Fitting a nanobody to a helical site on an LprI-like protein

A helical surface that mixes oily, polar and charged side chains poses a chemical problem: covering it displaces water, and buried polar groups need new partners. Here that surface belongs to a lysozyme inhibitor LprI-like N-terminal domain-containing protein from Pantoea, and the binder is a 118-residue nanobody. All structures and binding effects are computed, and would need experiments to confirm them.

Target sequence: MKKGIIVFLFFGVLQNYANAQDVCGKAVNDGEVFSCFNSAKQAAEKTLNEEYIAAKNRIAAEYSASPADLQSYTSTLTESQRGWLKYRDGQCNLESFMAEKGTVTYDTLKDKCVARVDLERVEQLKAIPYE

Starting nanobody: QVKLEESGGGLVQAGGSLRLSCAASGSTSRIIAMGWFRQAPGKEREFVADIIWSSDKTYYADSVKGRFTIYRDNYKNTVYLQMNSLKPEDTAVYYCNAVLSLTFEEYWGQGTQVTVSS

Predicted starting complex, target first:
């Protein structure tokens, strides 16, 4: 596995998702699995909210001398974030579709999906602003 | 909905200090950041400072770093802007801003006037 170290570093985002799933993979019943993924979702939501604000602040620094560009870039980020929220909702509805609503399995699948998709978005937000 | 109420503005001589306050009321549990912007007559609104609600991490525009300090009071859902070593170019209407989770919508106060005389 001499290329495994490189693959491990190359999949930094996937490593984060696998680490969260590895932690929850040690749960021994449905209640523990739900509690674990619900906690992962709450942590991912906190990180997403923090990174969204951090991205806005980086834009403000980069475009401080160009008010029209600052306004345009910030407006575009807001529109992108709201569009991404609609995507996340739809995607996580798809991933939980086969579970019966009102069950712990349904809620677990939703939370697992939200945690993953949130952390993917966090990595996109970290790259803002683009050169 | 969130309502933001600014206070603490006024007239001060150059080199003086003021503290602005912004109290948030309504659906405040979703607030993820609060901050301050300012707008001088005939100019674009510009960022001054903000604070991330969950971590207390702060950010400042370069023009105010070292002179202004943003901080908050968790019990009152209130953010403060301590403005020291004020300059005539700090003269503006200062607006409080809040960003909410879930929809990332923003709310604004009505503004408080700060006037720095020579």

Numbering runs sequentially along each chain, without an antibody scheme. Each design alters the running best, initially the starting nanobody, in its binding loops CDR1, CDR2 or CDR3.

Q: Binder Ile32 in CDR1 rests against target Asn49 and Ile53. In CDR3, Leu102 grazes target Glu45 and Leu85, and Glu106 forms a salt bridge with target Lys56. How do serine in place of Ile32, valine in place of Leu102 and aspartate in place of Glu106 look for binding?

A: Poor; predicted binding deteriorates. The salt bridge survives, but Ser32 hardly reaches target Ile53, and binder Phe104 loses its packing against target Leu85. Reduced nonpolar contact may be responsible. The start remains the running best.

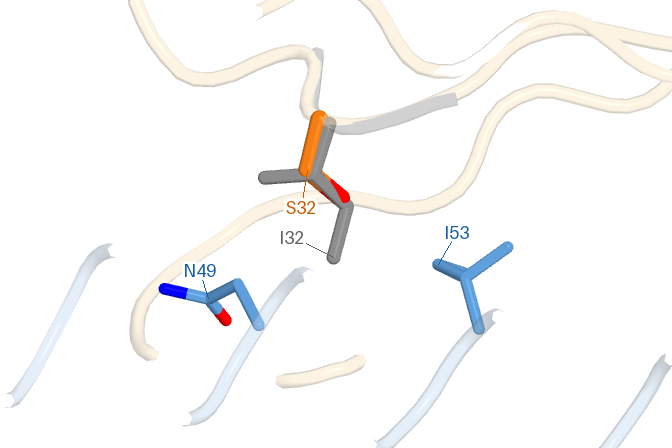
Serine (orange) in place of Ile32 (gray), with target Asn49 and Ile53 (blue). Throughout, dashed lines are the polar contacts of just the one model drawn; only those that persist from model to model count as bonds in the text.

Q: In CDR2, Ile52 lies against target Glu50 and Ile53, Ser55 skims that glutamate, and Tyr59 meets target Asn57. Is the effect of leucine in place of Ile52, aspartate in place of Ser55 and arginine in place of Tyr59 enhancing, neutral or detrimental?

A: Strongly detrimental in the prediction, with no reliable placement of the binder. Asp55 might repel target Glu50, but the substitutions cannot be judged separately.

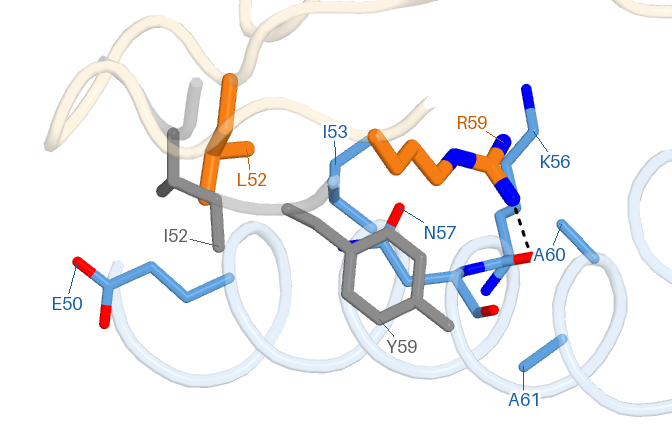
Arginine in place of Tyr59 and leucine in place of Ile52, with target Glu50, Ile53 and Asn57.

Q: Thr58 in CDR2 makes no lasting target contact. Is alanine in its place bad news for binding?

A: No, it is neutral news: predicted binding stays about the same. Alanine makes no lasting contact either, which probably explains why. The running best is unchanged.

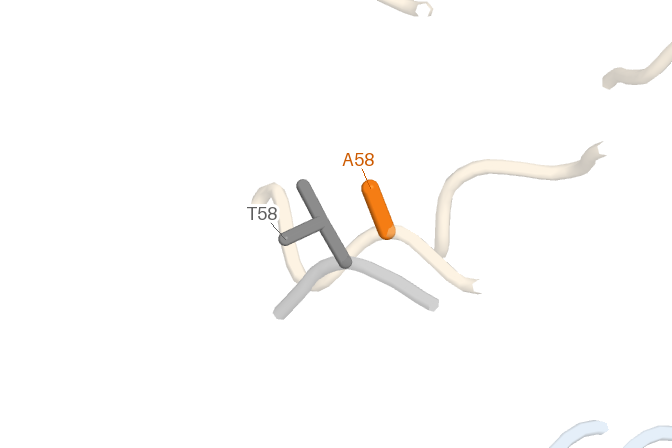
Alanine in place of Thr58, with no target residue nearby.

Q: Binder Ile32 sits against target Asn49 and Ile53. How does arginine in its place look?

A: Very poor; predicted binding deteriorates sharply, and no dependable bound arrangement emerges. A long, charged side chain plausibly suits the nonpolar target Ile53 badly.

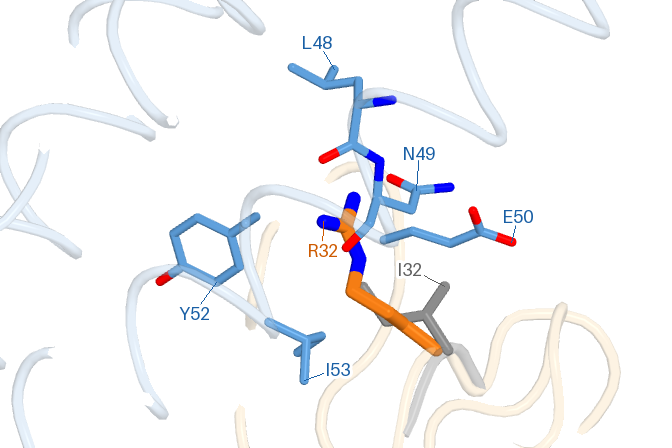
Arginine in place of Ile32, overlaid on the earlier pose beside target Asn49, Tyr52 and Ile53.

Q: Asp50 in CDR2 hydrogen-bonds to target Asn57. How would you classify glutamate in its place: enhancing, neutral or detrimental?

A: Detrimental to computed affinity. Glutamate keeps the bond and adds packing against target Ile53, so the contacts do not explain the decline.

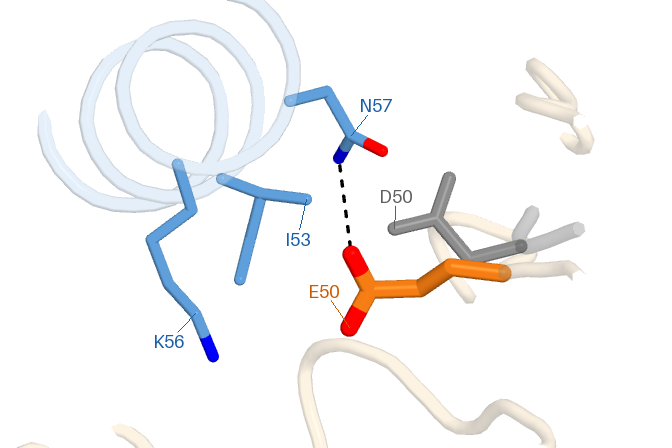
Glutamate in place of Asp50, with target Ile53, Lys56 and Asn57.

Q: Binder Asp50 bonds to target Asn57, Ile52 meets target Glu50 and Ile53, and Ser101 in CDR3 brushes target Asn49. Are arginine in place of Asp50, alanine in place of Ile52 and glycine in place of Ser101 bad news?

A: No, good news: predicted binding rises, and all three enter the running best. Arg50 keeps the hydrogen bond and also lies against target Lys56, while Ala52 and Gly101 make only faint contact. The smaller alanine may leave room for arginine, though no substitution earns the credit alone.

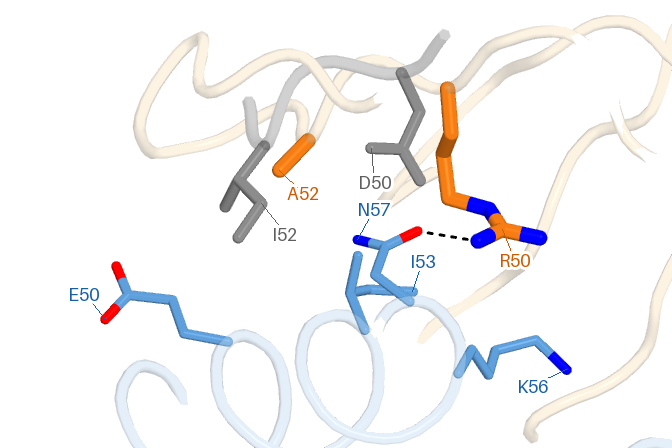
Arginine in place of Asp50 and alanine in place of Ile52, with target Ile53, Lys56 and Asn57.

Q: Phe104 in CDR3 now nestles against target Leu48, Tyr52 and Gln81, with a backbone hydrogen bond to target Arg82. How does tyrosine in its place look?

A: Promising: modelled binding improves, and tyrosine is kept. It gives up target Leu48, retains the other contacts and adds hydrogen bonds to target Asn49 and Gln81. A ring bearing a hydroxyl seems well matched to these neighbouring amides.

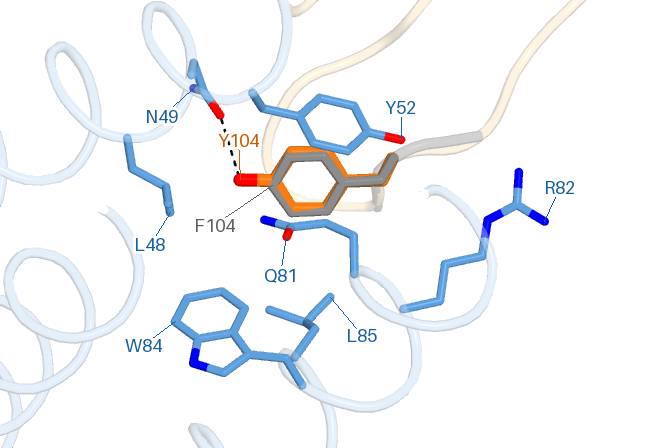
Tyrosine in place of Phe104, with target Asn49, Tyr52, Gln81 and Arg82.

Q: Ala33 in CDR1 touches target Ile53. Is proline in its place enhancing, neutral or detrimental?

A: Strongly detrimental to predicted affinity. Proline keeps that contact, but binder Val99 loses it, and the backbone bond to target Arg82 shifts from binder Tyr104 to Thr103. Proline's rigid ring and missing backbone NH may disturb the neighbouring loops.

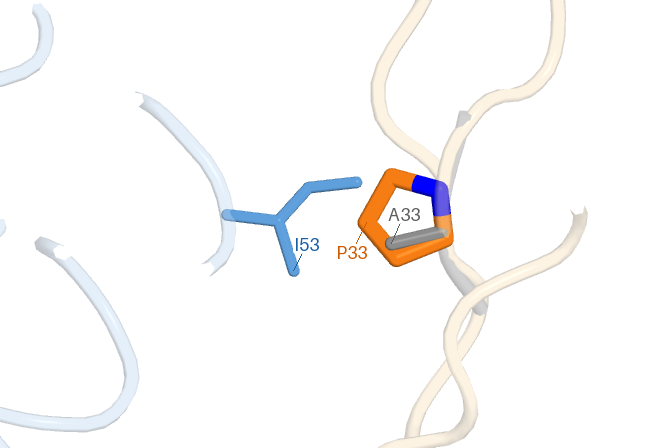
Proline in place of Ala33, with target Ile53.

Q: Val99 in CDR3 leans on target Ile53. Is tyrosine in its place bad news?

A: Yes, predicted binding suffers greatly. Tyrosine reaches target Ile53 and Lys56, but binder Arg50 loses its packing on that lysine and Tyr104 its backbone bond to target Arg82. The large ring probably crowds its neighbours.

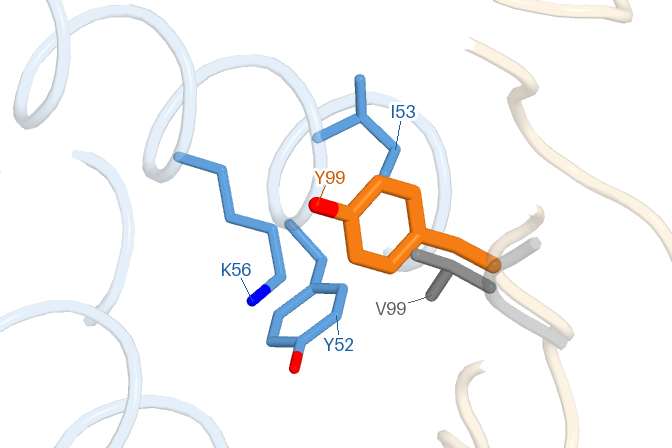
Tyrosine in place of Val99, with target Tyr52, Ile53 and Lys56.

Q: How does serine in place of the same Val99, which rests on target Ile53, look?

A: Promising: predicted binding improves, and serine joins the running best. It hydrogen-bonds to target Lys56, although binder Tyr104 loses its hydrogen bond to target Gln81. A small hydroxyl side chain apparently partners the lysine without crowding.

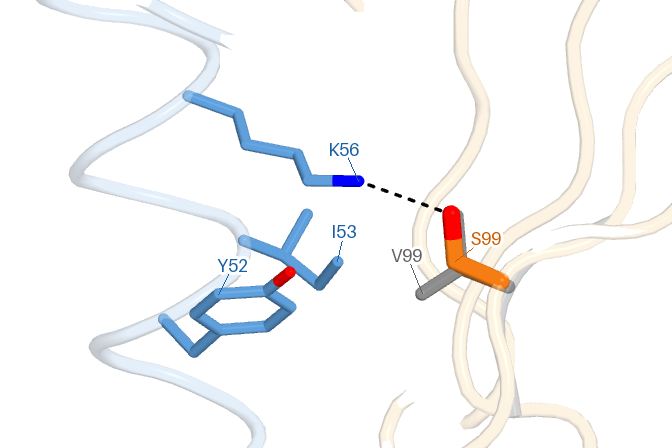
Serine in place of Val99, with target Tyr52, Ile53 and Lys56.

Q: Binder Tyr59 now covers target Asn57, Ala60 and Ala61, hydrogen-bonding to the last one's backbone. Arg30 in CDR1 and Thr58 in CDR2 lack steady contacts. Classify serine in place of Arg30, alanine in place of Thr58 and phenylalanine in place of Tyr59: enhancing, neutral or detrimental?

A: Enhancing, by prediction, and all three carry forward. Phe59 covers the same residues without the hydrogen bond, suggesting the hydroxyl is dispensable. The contacts do not reveal the source of the gain.

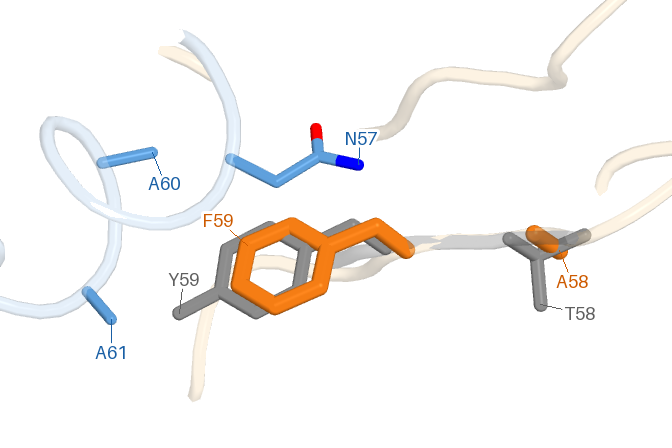
Phenylalanine in place of Tyr59 and alanine in place of Thr58, with target Asn57, Ala60 and Ala61.

Q: Binder Gly101 only brushes target Asn49. Is arginine in its place bad news?

A: Yes, computed binding suffers, so glycine stays. Arginine makes the same faint contact, leaving the cause unclear; perhaps the loop benefits from glycine's flexibility.

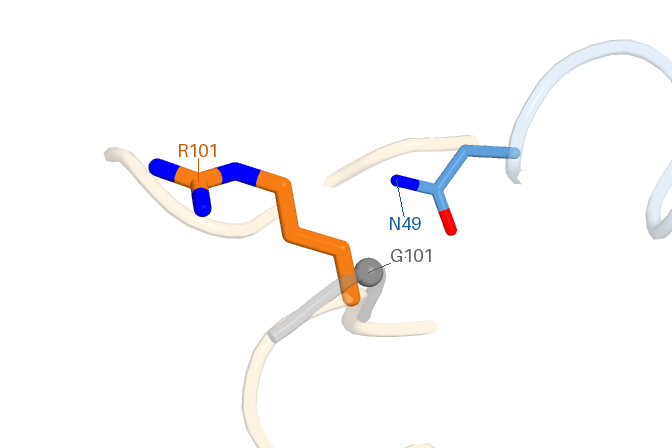
Arginine in place of Gly101, with target Asn49.

Q: Binder Phe59 covers target Asn57, Ala60 and Ala61, Leu102 grazes target Leu85, and Tyr104 engages target Asn49, Tyr52 and Gln81. How do histidine in place of Phe59, phenylalanine in place of Leu102 and serine in place of Tyr104 look?

A: Very poor; predicted binding falls steeply, and the binder's position becomes uncertain. Losing the Tyr104 ring is a plausible cause, though the other substitutions may contribute.

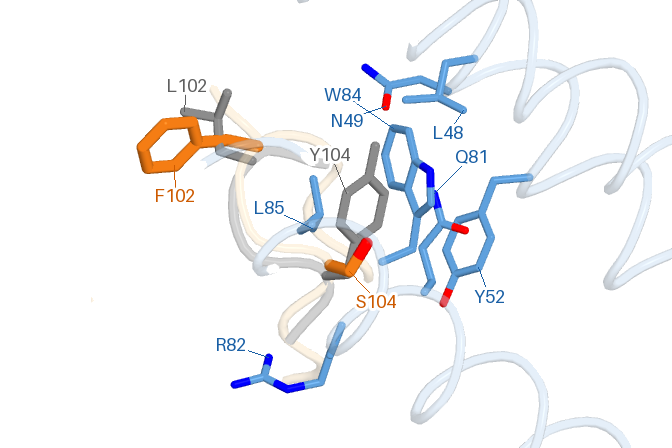
Serine in place of Tyr104 and phenylalanine in place of Leu102, with target Tyr52, Gln81 and Leu85.

Q: Ser54 in CDR2 skims target Glu50, Phe59 spans target Asn57, Ala60 and Ala61, and Glu105 in CDR3 grazes target Arg82. Are glycine in place of Ser54, leucine in place of Phe59 and glycine in place of Glu105 enhancing, neutral or detrimental?

A: Strongly detrimental in the model. The binder docks differently, with Gly54 and Leu59 out of steady contact and Gly105 brushing target Thr105. Removing a ring while loosening two loops may undermine the earlier fit.

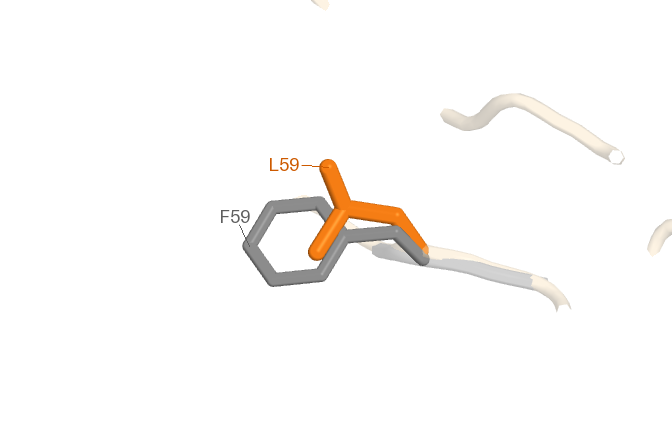
Leucine in place of Phe59, with the old binder overlaid on the new pose and no target residue close enough to draw.

Q: Binder Arg50 lies against target Lys56 and bonds to target Asn57. Is lysine in its place bad news?

A: Yes, predicted binding suffers badly. Lysine scarcely touches either residue. Positive charge alone seems insufficient, and arginine's reach and flat, hydrogen-bonding tip probably matter.

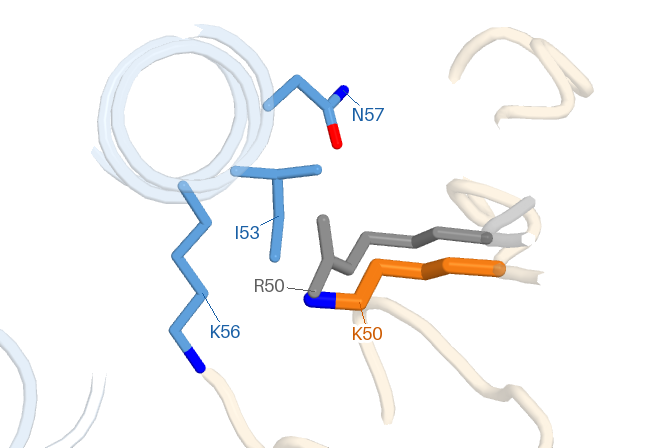
Lysine in place of Arg50, with target Ile53, Lys56 and Asn57.

Q: Binder Ile32 now contacts target Asn49, Tyr52 and Ile53, Phe59 covers target Asn57, Ala60 and Ala61, and Gly101 grazes target Asn49. How do histidine in place of Ile32, serine in place of Phe59 and asparagine in place of Gly101 look?

A: Very poor; modelled binding deteriorates greatly. His32 loses target Tyr52, and Ser59 loses both alanines. Asn101 settles against target Asn49 and binder Asp62 hydrogen-bonds to target Ser64, but these gains apparently cannot repay the lost packing.

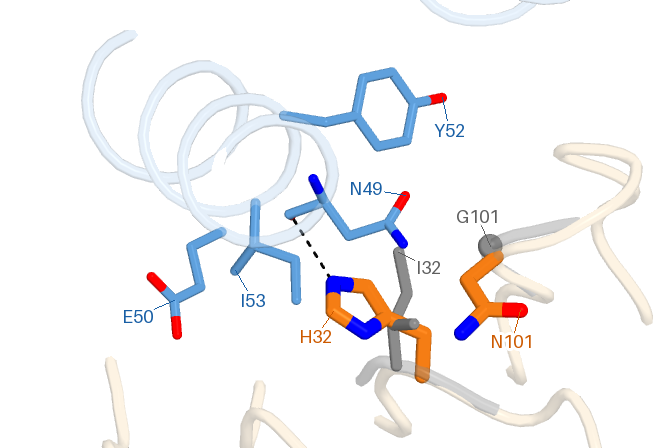
Histidine in place of Ile32 and asparagine in place of Gly101, with target Asn49, Tyr52 and Ile53.

The best design overall carries the new residues Ser30, Arg50, Ala52, Ala58, Phe59, Ser99, Gly101 and Tyr104. It is predicted to bind far better than the start, with a confidently modelled interface.

Final nanobody: QVKLEESGGGLVQAGGSLRLSCAASGSTSSIIAMGWFRQAPGKEREFVARIAWSSDKAFYADSVKGRFTIYRDNYKNTVYLQMNSLKPEDTAVYYCNASLGLTYEEYWGQGTQVTVSS

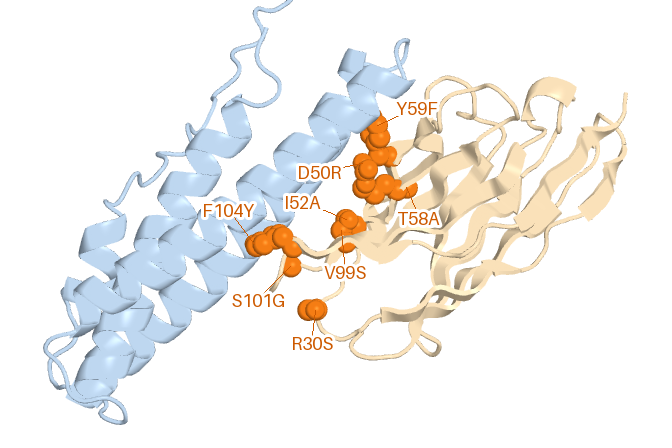
The final complex, with the target pale blue, the binder pale orange and substituted side chains as orange spheres.

The predictions favor nonpolar cover for target Ile53, supplied by binder Ile32 and Ala33, and an aromatic ring on either side: Phe59 over target Ala60 and Ala61, and Tyr104 against target Tyr52 and Gln81, with a hydrogen bond to target Asn49. Around target Lys56, they favor binder Arg50 for packing and a small, polar Ser99 for hydrogen bonding, alongside the salt bridge from Glu106. Binder Thr103 adds a backbone bond to target Arg82, and framework Glu44, Glu46 and Phe47 extend the packing, though none of these four is varied.

In the binder, the predictions disfavor arginine at 32 or 101, proline at 33, glutamate or lysine at 50, and tyrosine at 99. Designs lacking phenylalanine or tyrosine at 59 or 104 also fare badly, although that evidence comes only from combined substitutions.